Researcher: The target is a glutaredoxin-like domain (DUF836): MIRLRLYTTLGCHLCERQESLLALLLQSDYNLEKIEISDDEALIERYGVRIPVLADEAGEELDRGFEPPRLAAWLAERHWLDEAAWQRLNAGESEPREEERKPSGPRPAGRRYLL

The starting antibody Fv, numbered sequentially along each chain, is: VH: QVQLVQSGAEVKKPGASVKVSCKASGYNFTFYYTEWVRQAPRQGLEWMGEIYPFVGSTRLNQKFKDRVTMTRDTSTSTVYMELSSLRSEDTAVYYCARQDYTDGLDYWGQGTLVTVSS VL: DIVMTQTPLSLSVTPGQPASISCRSSQSLLSFGGFYLLYWYLHKPGQPPQLLIYEASNRASGVPDRFSGSGSGTDFTLKISRVEAEDVGVYYCMQSLQGRYTFGGGTKVEIK

Modelled complex:
Amino acid sequence: MIRLRLYTTLGCHLCERQESLLALLLQSDYNLEKIEISDDEALIERYGVRIPVLADEAGEELDRGFEPPRLAAWLAERHWLDEAAWQRLNAGESEPREEERKPSGPRPAGRRYLL
Amino acid sequence: QVQLVQSGAEVKKPGASVKVSCKASGYNFTFYYTEWVRQAPRQGLEWMGEIYPFVGSTRLNQKFKDRVTMTRDTSTSTVYMELSSLRSEDTAVYYCARQDYTDGLDYWGQGTLVTVSS
Amino acid sequence: DIVMTQTPLSLSVTPGQPASISCRSSQSLLSFGGFYLLYWYLHKPGQPPQLLIYEASNRASGVPDRFSGSGSGTDFTLKISRVEAEDVGVYYCMQSLQGRYTFGGGTKVEIK
Repeated sequence: MIRLRLYTTLGCHLCERQESLLALLLQSDYNLEKIEISDDEALIERYGVRIPVLADEAGEELDRGFEPPRLAAWLAERHWLDEAAWQRLNAGESEPREEERKPSGPRPAGRRYLL
Repeated sequence: QVQLVQSGAEVKKPGASVKVSCKASGYNFTFYYTEWVRQAPRQGLEWMGEIYPFVGSTRLNQKFKDRVTMTRDTSTSTVYMELSSLRSEDTAVYYCARQDYTDGLDYWGQGTLVTVSS
Repeated sequence: DIVMTQTPLSLSVTPGQPASISCRSSQSLLSFGGFYLLYWYLHKPGQPPQLLIYEASNRASGVPDRFSGSGSGTDFTLKISRVEAEDVGVYYCMQSLQGRYTFGGGTKVEIK
């Protein structure tokens, strides 16, 4: 049984997106414990600027798991990835490559940890 | 190209229902919330609710929760908004919009005029 | 519900002059991540709304640099450094705290 924790808060769309990607990309049955951080000062301090954060039983954490390639790689490292589901998702998101925008400075104000 | 194409204008009588479609292309719509926003004549924008097409889950403005149903068809990349028990004050342009990962509404459909008159 | 109050209700601006629009929320829009869930849209006649500013101060793709957003807490401002004829329309602020959206009442910008 795959056992995962998701650190989240009510109304977090990114958290909900990650939860849905897990349901699509996990190869087998799993248990997901969703941990509401808003009521716990220690959890807010640790995770508040980072949510959603996914963790396995060993305590290894994944930030930005709402990005499909990032989640897929993390699951693949654990042999938990549904390869067929990933191939279908990735084929649907294949686009002509464009020049990657380089970071031009500090992280934009108003975005959590995305750069 | 990201695009949202809505169904055409509708004229309805009070008490009827209307179902507006919003067909997505140029992105994987199942992993993006679709928002529904309306504007009555000479009024501001009013959020009605959202659907997450992957699971079909919705979050609705309390004002509409008893009269609005949002659904999707993943095989056609289409979301639907159905408003029942129509009243004259429901006359409005109805928009679908894609939520980006910042919660912003970055791409909008062209709008669907719904006219409710006796 | 979080109430969003815009002022002024309308502006009449000479082309090339600055414009400033205020948006106030009934509670802080600060997220746990330290950024403000506040957005600006322009609704031009005959077009759908257009995202201008996300997270209070970031310009959306393709938005000219004459548009800027600022503010914190409950008080936010959209500035247009030099209003052009194409900027005519109704400007709306919006909040997304707790995954629910409310819009301000709108500010109509027109050319003198």

Where do they meet?

Modeller: Every structure and outcome here comes from computation, not measurement. The heavy-chain loops surround a target helix, meeting polar His13, Glu16 and Arg17, then Ser20 and hydrophobic Leu21 and Leu24. Light-chain CDR-L1 lies against target Thr9, Ser38, Ile44 and Gly48.

Researcher: Taking the best design so far as the parent, how does light-chain p.Gly99Thr compare?

Modeller: This CDR-L3 glycine grazes target Gly11 and His13. The mutant ranks worse and has no reliable pose. A branched side chain may not fit so near the target backbone.

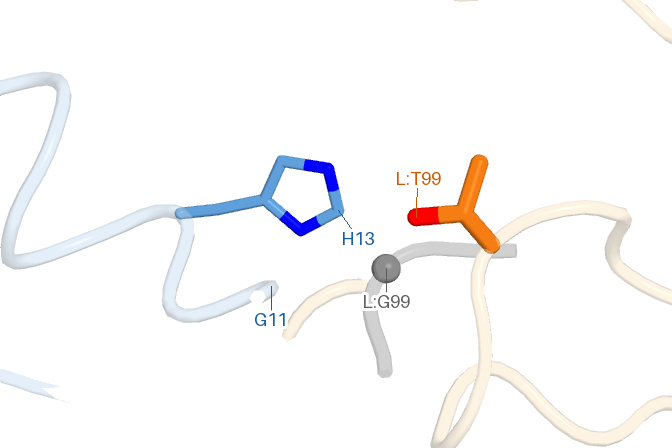
Light-chain p.Gly99Thr is overlaid on the parent's pose near target Gly11 and His13, with the old residue gray, the new orange and the target blue. The close-ups each come from a single predicted structure, whose polar contacts are dashed; some don't hold up in repeat predictions, and the text doesn't count them.

Researcher: And heavy-chain p.Tyr33Gln?

Modeller: In CDR-H1, the tyrosine rests against target His13 and hydrogen-bonds to Glu16. The replacement is predicted to be harmful. Its contacts are uncertain, but glutamine probably cannot reproduce the ring's packing and reach.

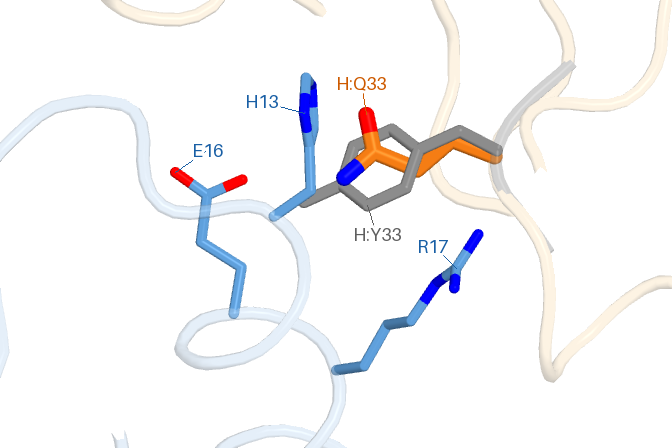
Heavy-chain p.Tyr33Gln is overlaid on the parent's pose beside target His13, Glu16 and Arg17.

Researcher: What about heavy-chain p.Tyr101Leu?

Modeller: This CDR-H3 tyrosine lies against target Arg17. Leucine is predicted to be harmless but no better, so the parent stays. It only brushes target Leu14 and Arg17, while a shifted pose adds CDR-H1 contacts with target Pro68 and Glu93, which may compensate.

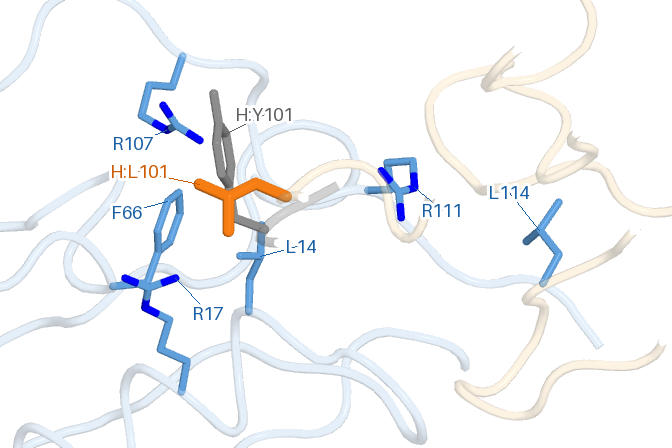
Heavy-chain p.Tyr101Leu is shown with target Leu14, Arg17, Phe66 and Arg111.

Researcher: What does heavy-chain p.Gln99His do?

Modeller: The CDR-H3 glutamine hydrogen-bonds to target His13 and Arg17. Histidine is inferior by the score, with no dependable placement. Its rigid ring may be unable to satisfy both partners.

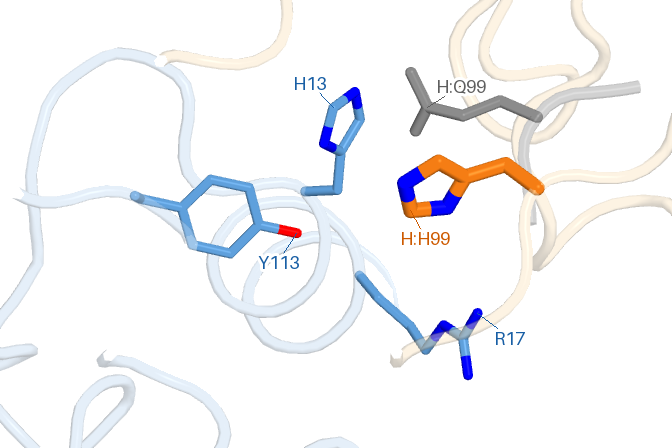
Heavy-chain p.Gln99His appears with target His13, Arg17 and Tyr113.

Researcher: And heavy-chain p.Phe54Leu?

Modeller: The CDR-H2 phenylalanine touches target Ser20 and Leu24. This mutant ranks better and becomes the parent. Leucine keeps both contacts and adds target Leu21. The pose shifts, bringing heavy-chain Val55 against target Ser20 and letting heavy-chain Asn28 hydrogen-bond to the backbone of target Leu89. A smaller hydrophobic group seems to nestle better against the helix.

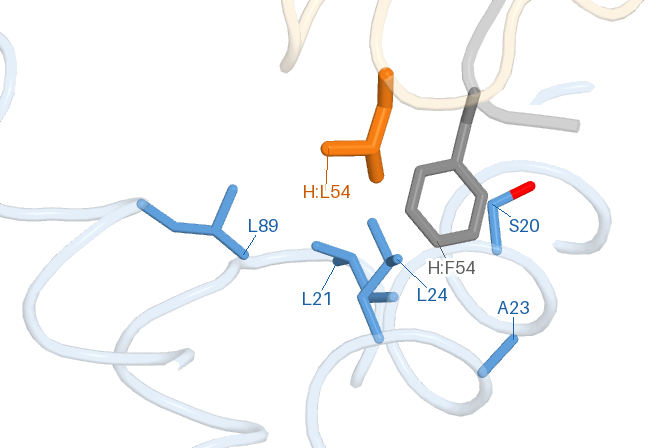
Heavy-chain p.Phe54Leu is shown beside target Ser20, Leu21 and Leu24.

Researcher: What about heavy-chain p.Leu54Tyr?

Modeller: It replaces that leucine on target Ser20, Leu21 and Leu24. The modelled interface deteriorates sharply, leaving no trustworthy pose. Tyrosine restores aromatic bulk and adds a hydroxyl, which this largely hydrophobic patch probably accommodates poorly.

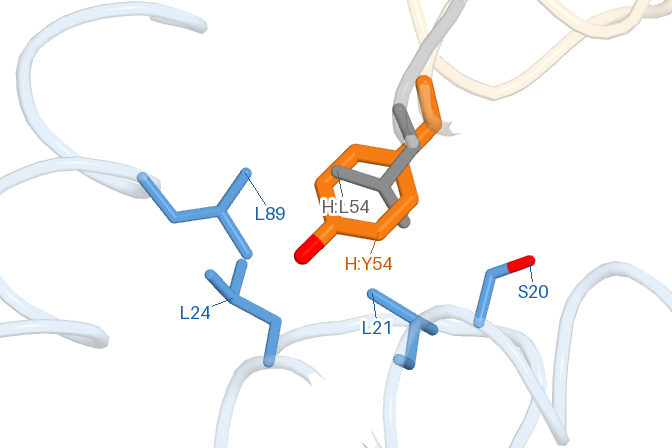
Heavy-chain p.Leu54Tyr appears with target Ser20, Leu21, Leu24 and Leu89.

Researcher: How does heavy-chain p.Tyr33Ser fare?

Modeller: In this parent, the tyrosine contacts target His13 and Arg17 and hydrogen-bonds to Glu16. Serine ranks far worse, and its contacts cannot be assigned. Together with the glutamine result, this suggests that polarity cannot substitute for a ring holding a hydroxyl at the necessary distance.

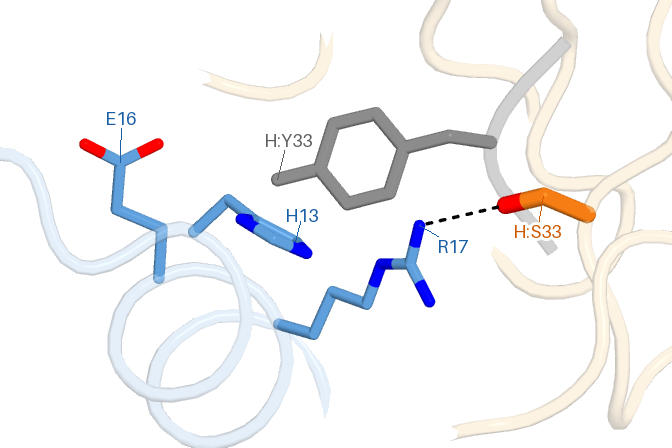
Heavy-chain p.Tyr33Ser is shown with target His13, Glu16 and Arg17.

Researcher: And heavy-chain p.Asp103Gly + light-chain p.Phe32Leu?

Modeller: The CDR-H3 aspartate hydrogen-bonds to target His13, while the CDR-L1 phenylalanine covers a patch including target Thr9, Ile37, Ile44 and Ile51. The pair is computed to be strongly unfavorable, without a reliable pose. Losing the hydrogen bond is a plausible cause, but the two effects cannot be separated.

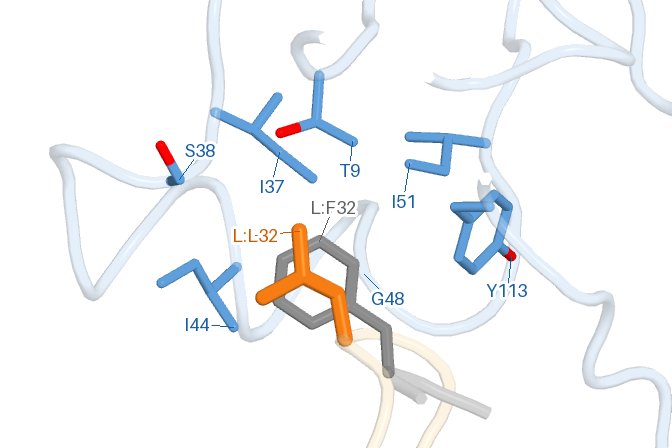
Light-chain p.Phe32Leu appears among target Thr9, Ile37, Ile44 and Ile51.

Researcher: What about heavy-chain p.Phe31Leu + light-chain p.Gly99Glu?

Modeller: The CDR-H1 phenylalanine touches target Pro68 and Leu89, and its backbone hydrogen-bonds to target Arg17. The glycine shares a backbone hydrogen bond with target Gly11. This mutant ranks worse, and its placement is uncertain. Crowding at the glycine would fit the threonine result, though losing the ring could also matter.

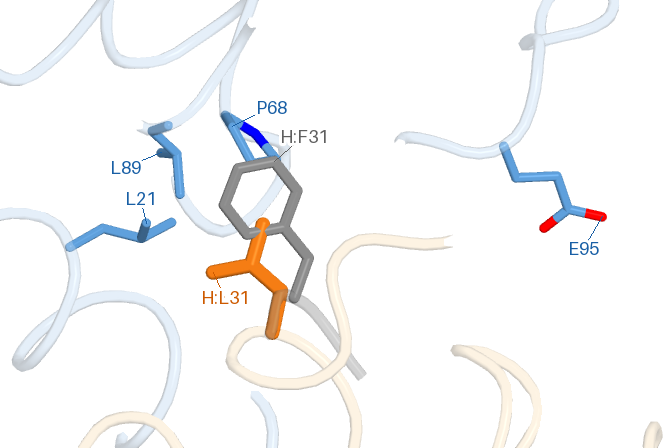
Heavy-chain p.Phe31Leu is shown near target Leu21, Pro68 and Leu89.

Researcher: How about heavy-chain p.Glu50Gln?

Modeller: This CDR-H2 glutamate hydrogen-bonds to target His13 but sits near the like charge of target Glu16. The replacement is predicted to be very harmful, and no convincing pose emerges. The carboxylate's value to the histidine presumably outweighs any repulsion.

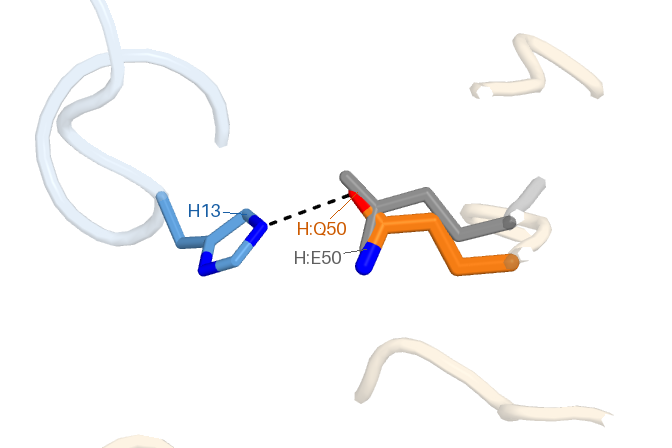
Heavy-chain p.Glu50Gln appears beside target His13.

Researcher: And light-chain p.Ser31Phe + p.Phe32Leu?

Modeller: The serine touches target Arg112 and Tyr113, and the phenylalanine covers the patch around target Ile37 and Ile51. The mutant is far superior by the score and becomes the parent. In a shifted pose, the new phenylalanine meets target Thr9 and Ile51, and the leucine meets those plus Ile37, Ser38 and Gly48. Two hydrophobic side chains may fill this surface better than one, though neither earns the credit alone.

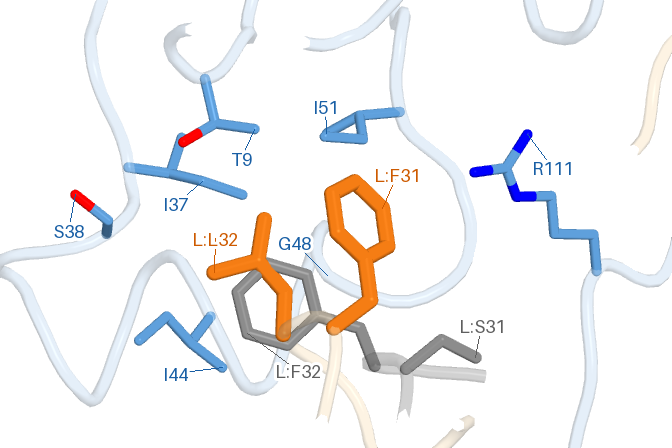
Light-chain p.Ser31Phe + p.Phe32Leu is shown with target Thr9, Ile37, Ser38, Gly48 and Ile51.

Researcher: What does heavy-chain p.Thr30Leu do?

Modeller: This CDR-H1 threonine just reaches target Leu89. The modelled interface improves greatly, and the replacement is carried forward. Leucine itself still only grazes that residue, but heavy-chain Phe31 gains contact with target Leu21, and heavy-chain Tyr101 with target Glu67. The effect may be indirect, as the contacts do not explain its size.

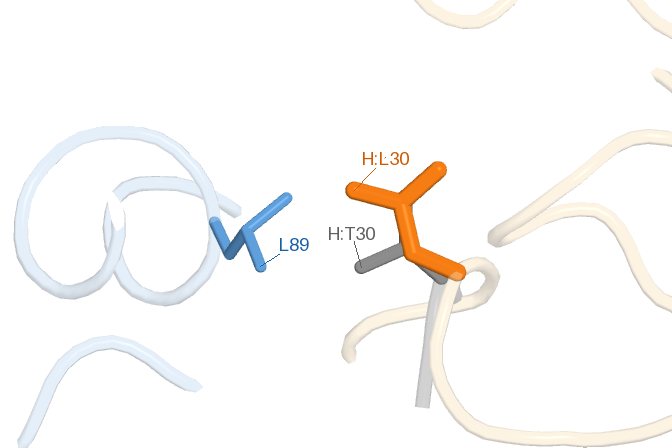
Heavy-chain p.Thr30Leu appears near target Leu89.

Researcher: How does heavy-chain p.Tyr27Ala + light-chain p.Leu32Phe compare?

Modeller: The CDR-H1 tyrosine skims target Glu93 and Ser94, while the leucine sits on the patch around target Ile37. Together the replacements are computed to be unfavorable. Phenylalanine adds target Ile44, but heavy-chain Leu54 loses target Leu89 and heavy-chain Tyr101 loses target Glu67. Either replacement might disturb that distant packing.

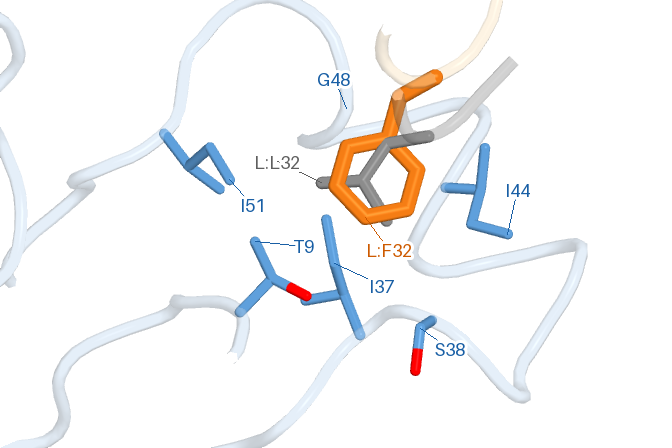
Light-chain p.Leu32Phe is shown among target Thr9, Ile37, Ile44 and Ile51.

Researcher: And light-chain p.Leu32Tyr?

Modeller: The leucine contacts target Thr9, Ile37, Ser38, Gly48 and Ile51. Tyrosine ranks worse. It reaches target Ile44 but gives up Ile37 and Ile51, suggesting that a larger, more polar side chain sits less snugly here.

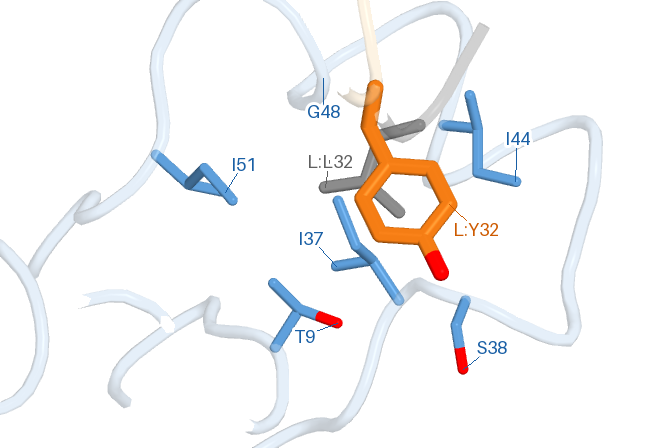
Light-chain p.Leu32Tyr appears with target Thr9, Ile37, Ile44 and Ile51.

Researcher: Which design is best overall?

Modeller: Heavy-chain p.Thr30Leu + p.Phe54Leu with light-chain p.Ser31Phe + p.Phe32Leu ranks far better than the start, and its interface is confidently predicted. Its sequence is: VH: QVQLVQSGAEVKKPGASVKVSCKASGYNFLFYYTEWVRQAPRQGLEWMGEIYPLVGSTRLNQKFKDRVTMTRDTSTSTVYMELSSLRSEDTAVYYCARQDYTDGLDYWGQGTLVTVSS VL: DIVMTQTPLSLSVTPGQPASISCRSSQSLLFLGGFYLLYWYLHKPGQPPQLLIYEASNRASGVPDRFSGSGSGTDFTLKISRVEAEDVGVYYCMQSLQGRYTFGGGTKVEIK

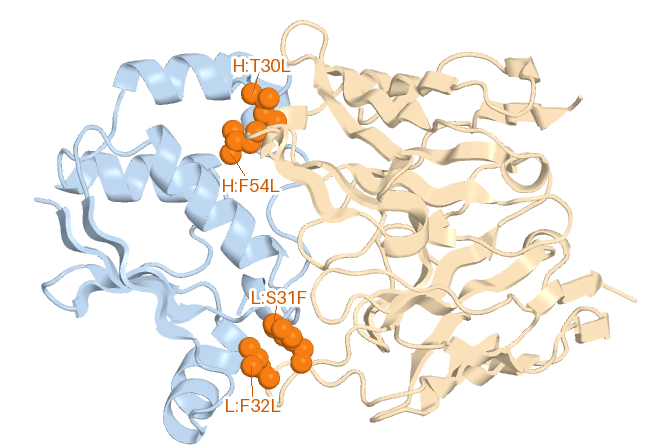
The final complex has the target pale blue, the binder pale orange and side chains differing from the start as orange spheres.

Researcher: What does this target want from a binder?

Modeller: The predictions favor a polar center flanked by hydrophobic packing. Around target His13, Glu16 and Arg17, they favor keeping the ring and hydroxyl of heavy-chain Tyr33, the carboxylate of heavy-chain Glu50, the amide of heavy-chain Gln99 and probably heavy-chain Asp103.

On one flank, they favor heavy-chain Leu54 against target Leu21 and Leu24, with heavy-chain Leu30 near target Leu89. On the other, they favor light-chain Phe31 and Leu32 together over target Thr9, Ile37 and Ile51. Light-chain Glu55 also forms modelled salt bridges with target Arg111 and Arg112, although no mutant tests them.

They disfavor trimming or neutralizing the partners of target His13, placing tyrosine at heavy-chain 54 or light-chain 32, and adding bulk at light-chain Gly99.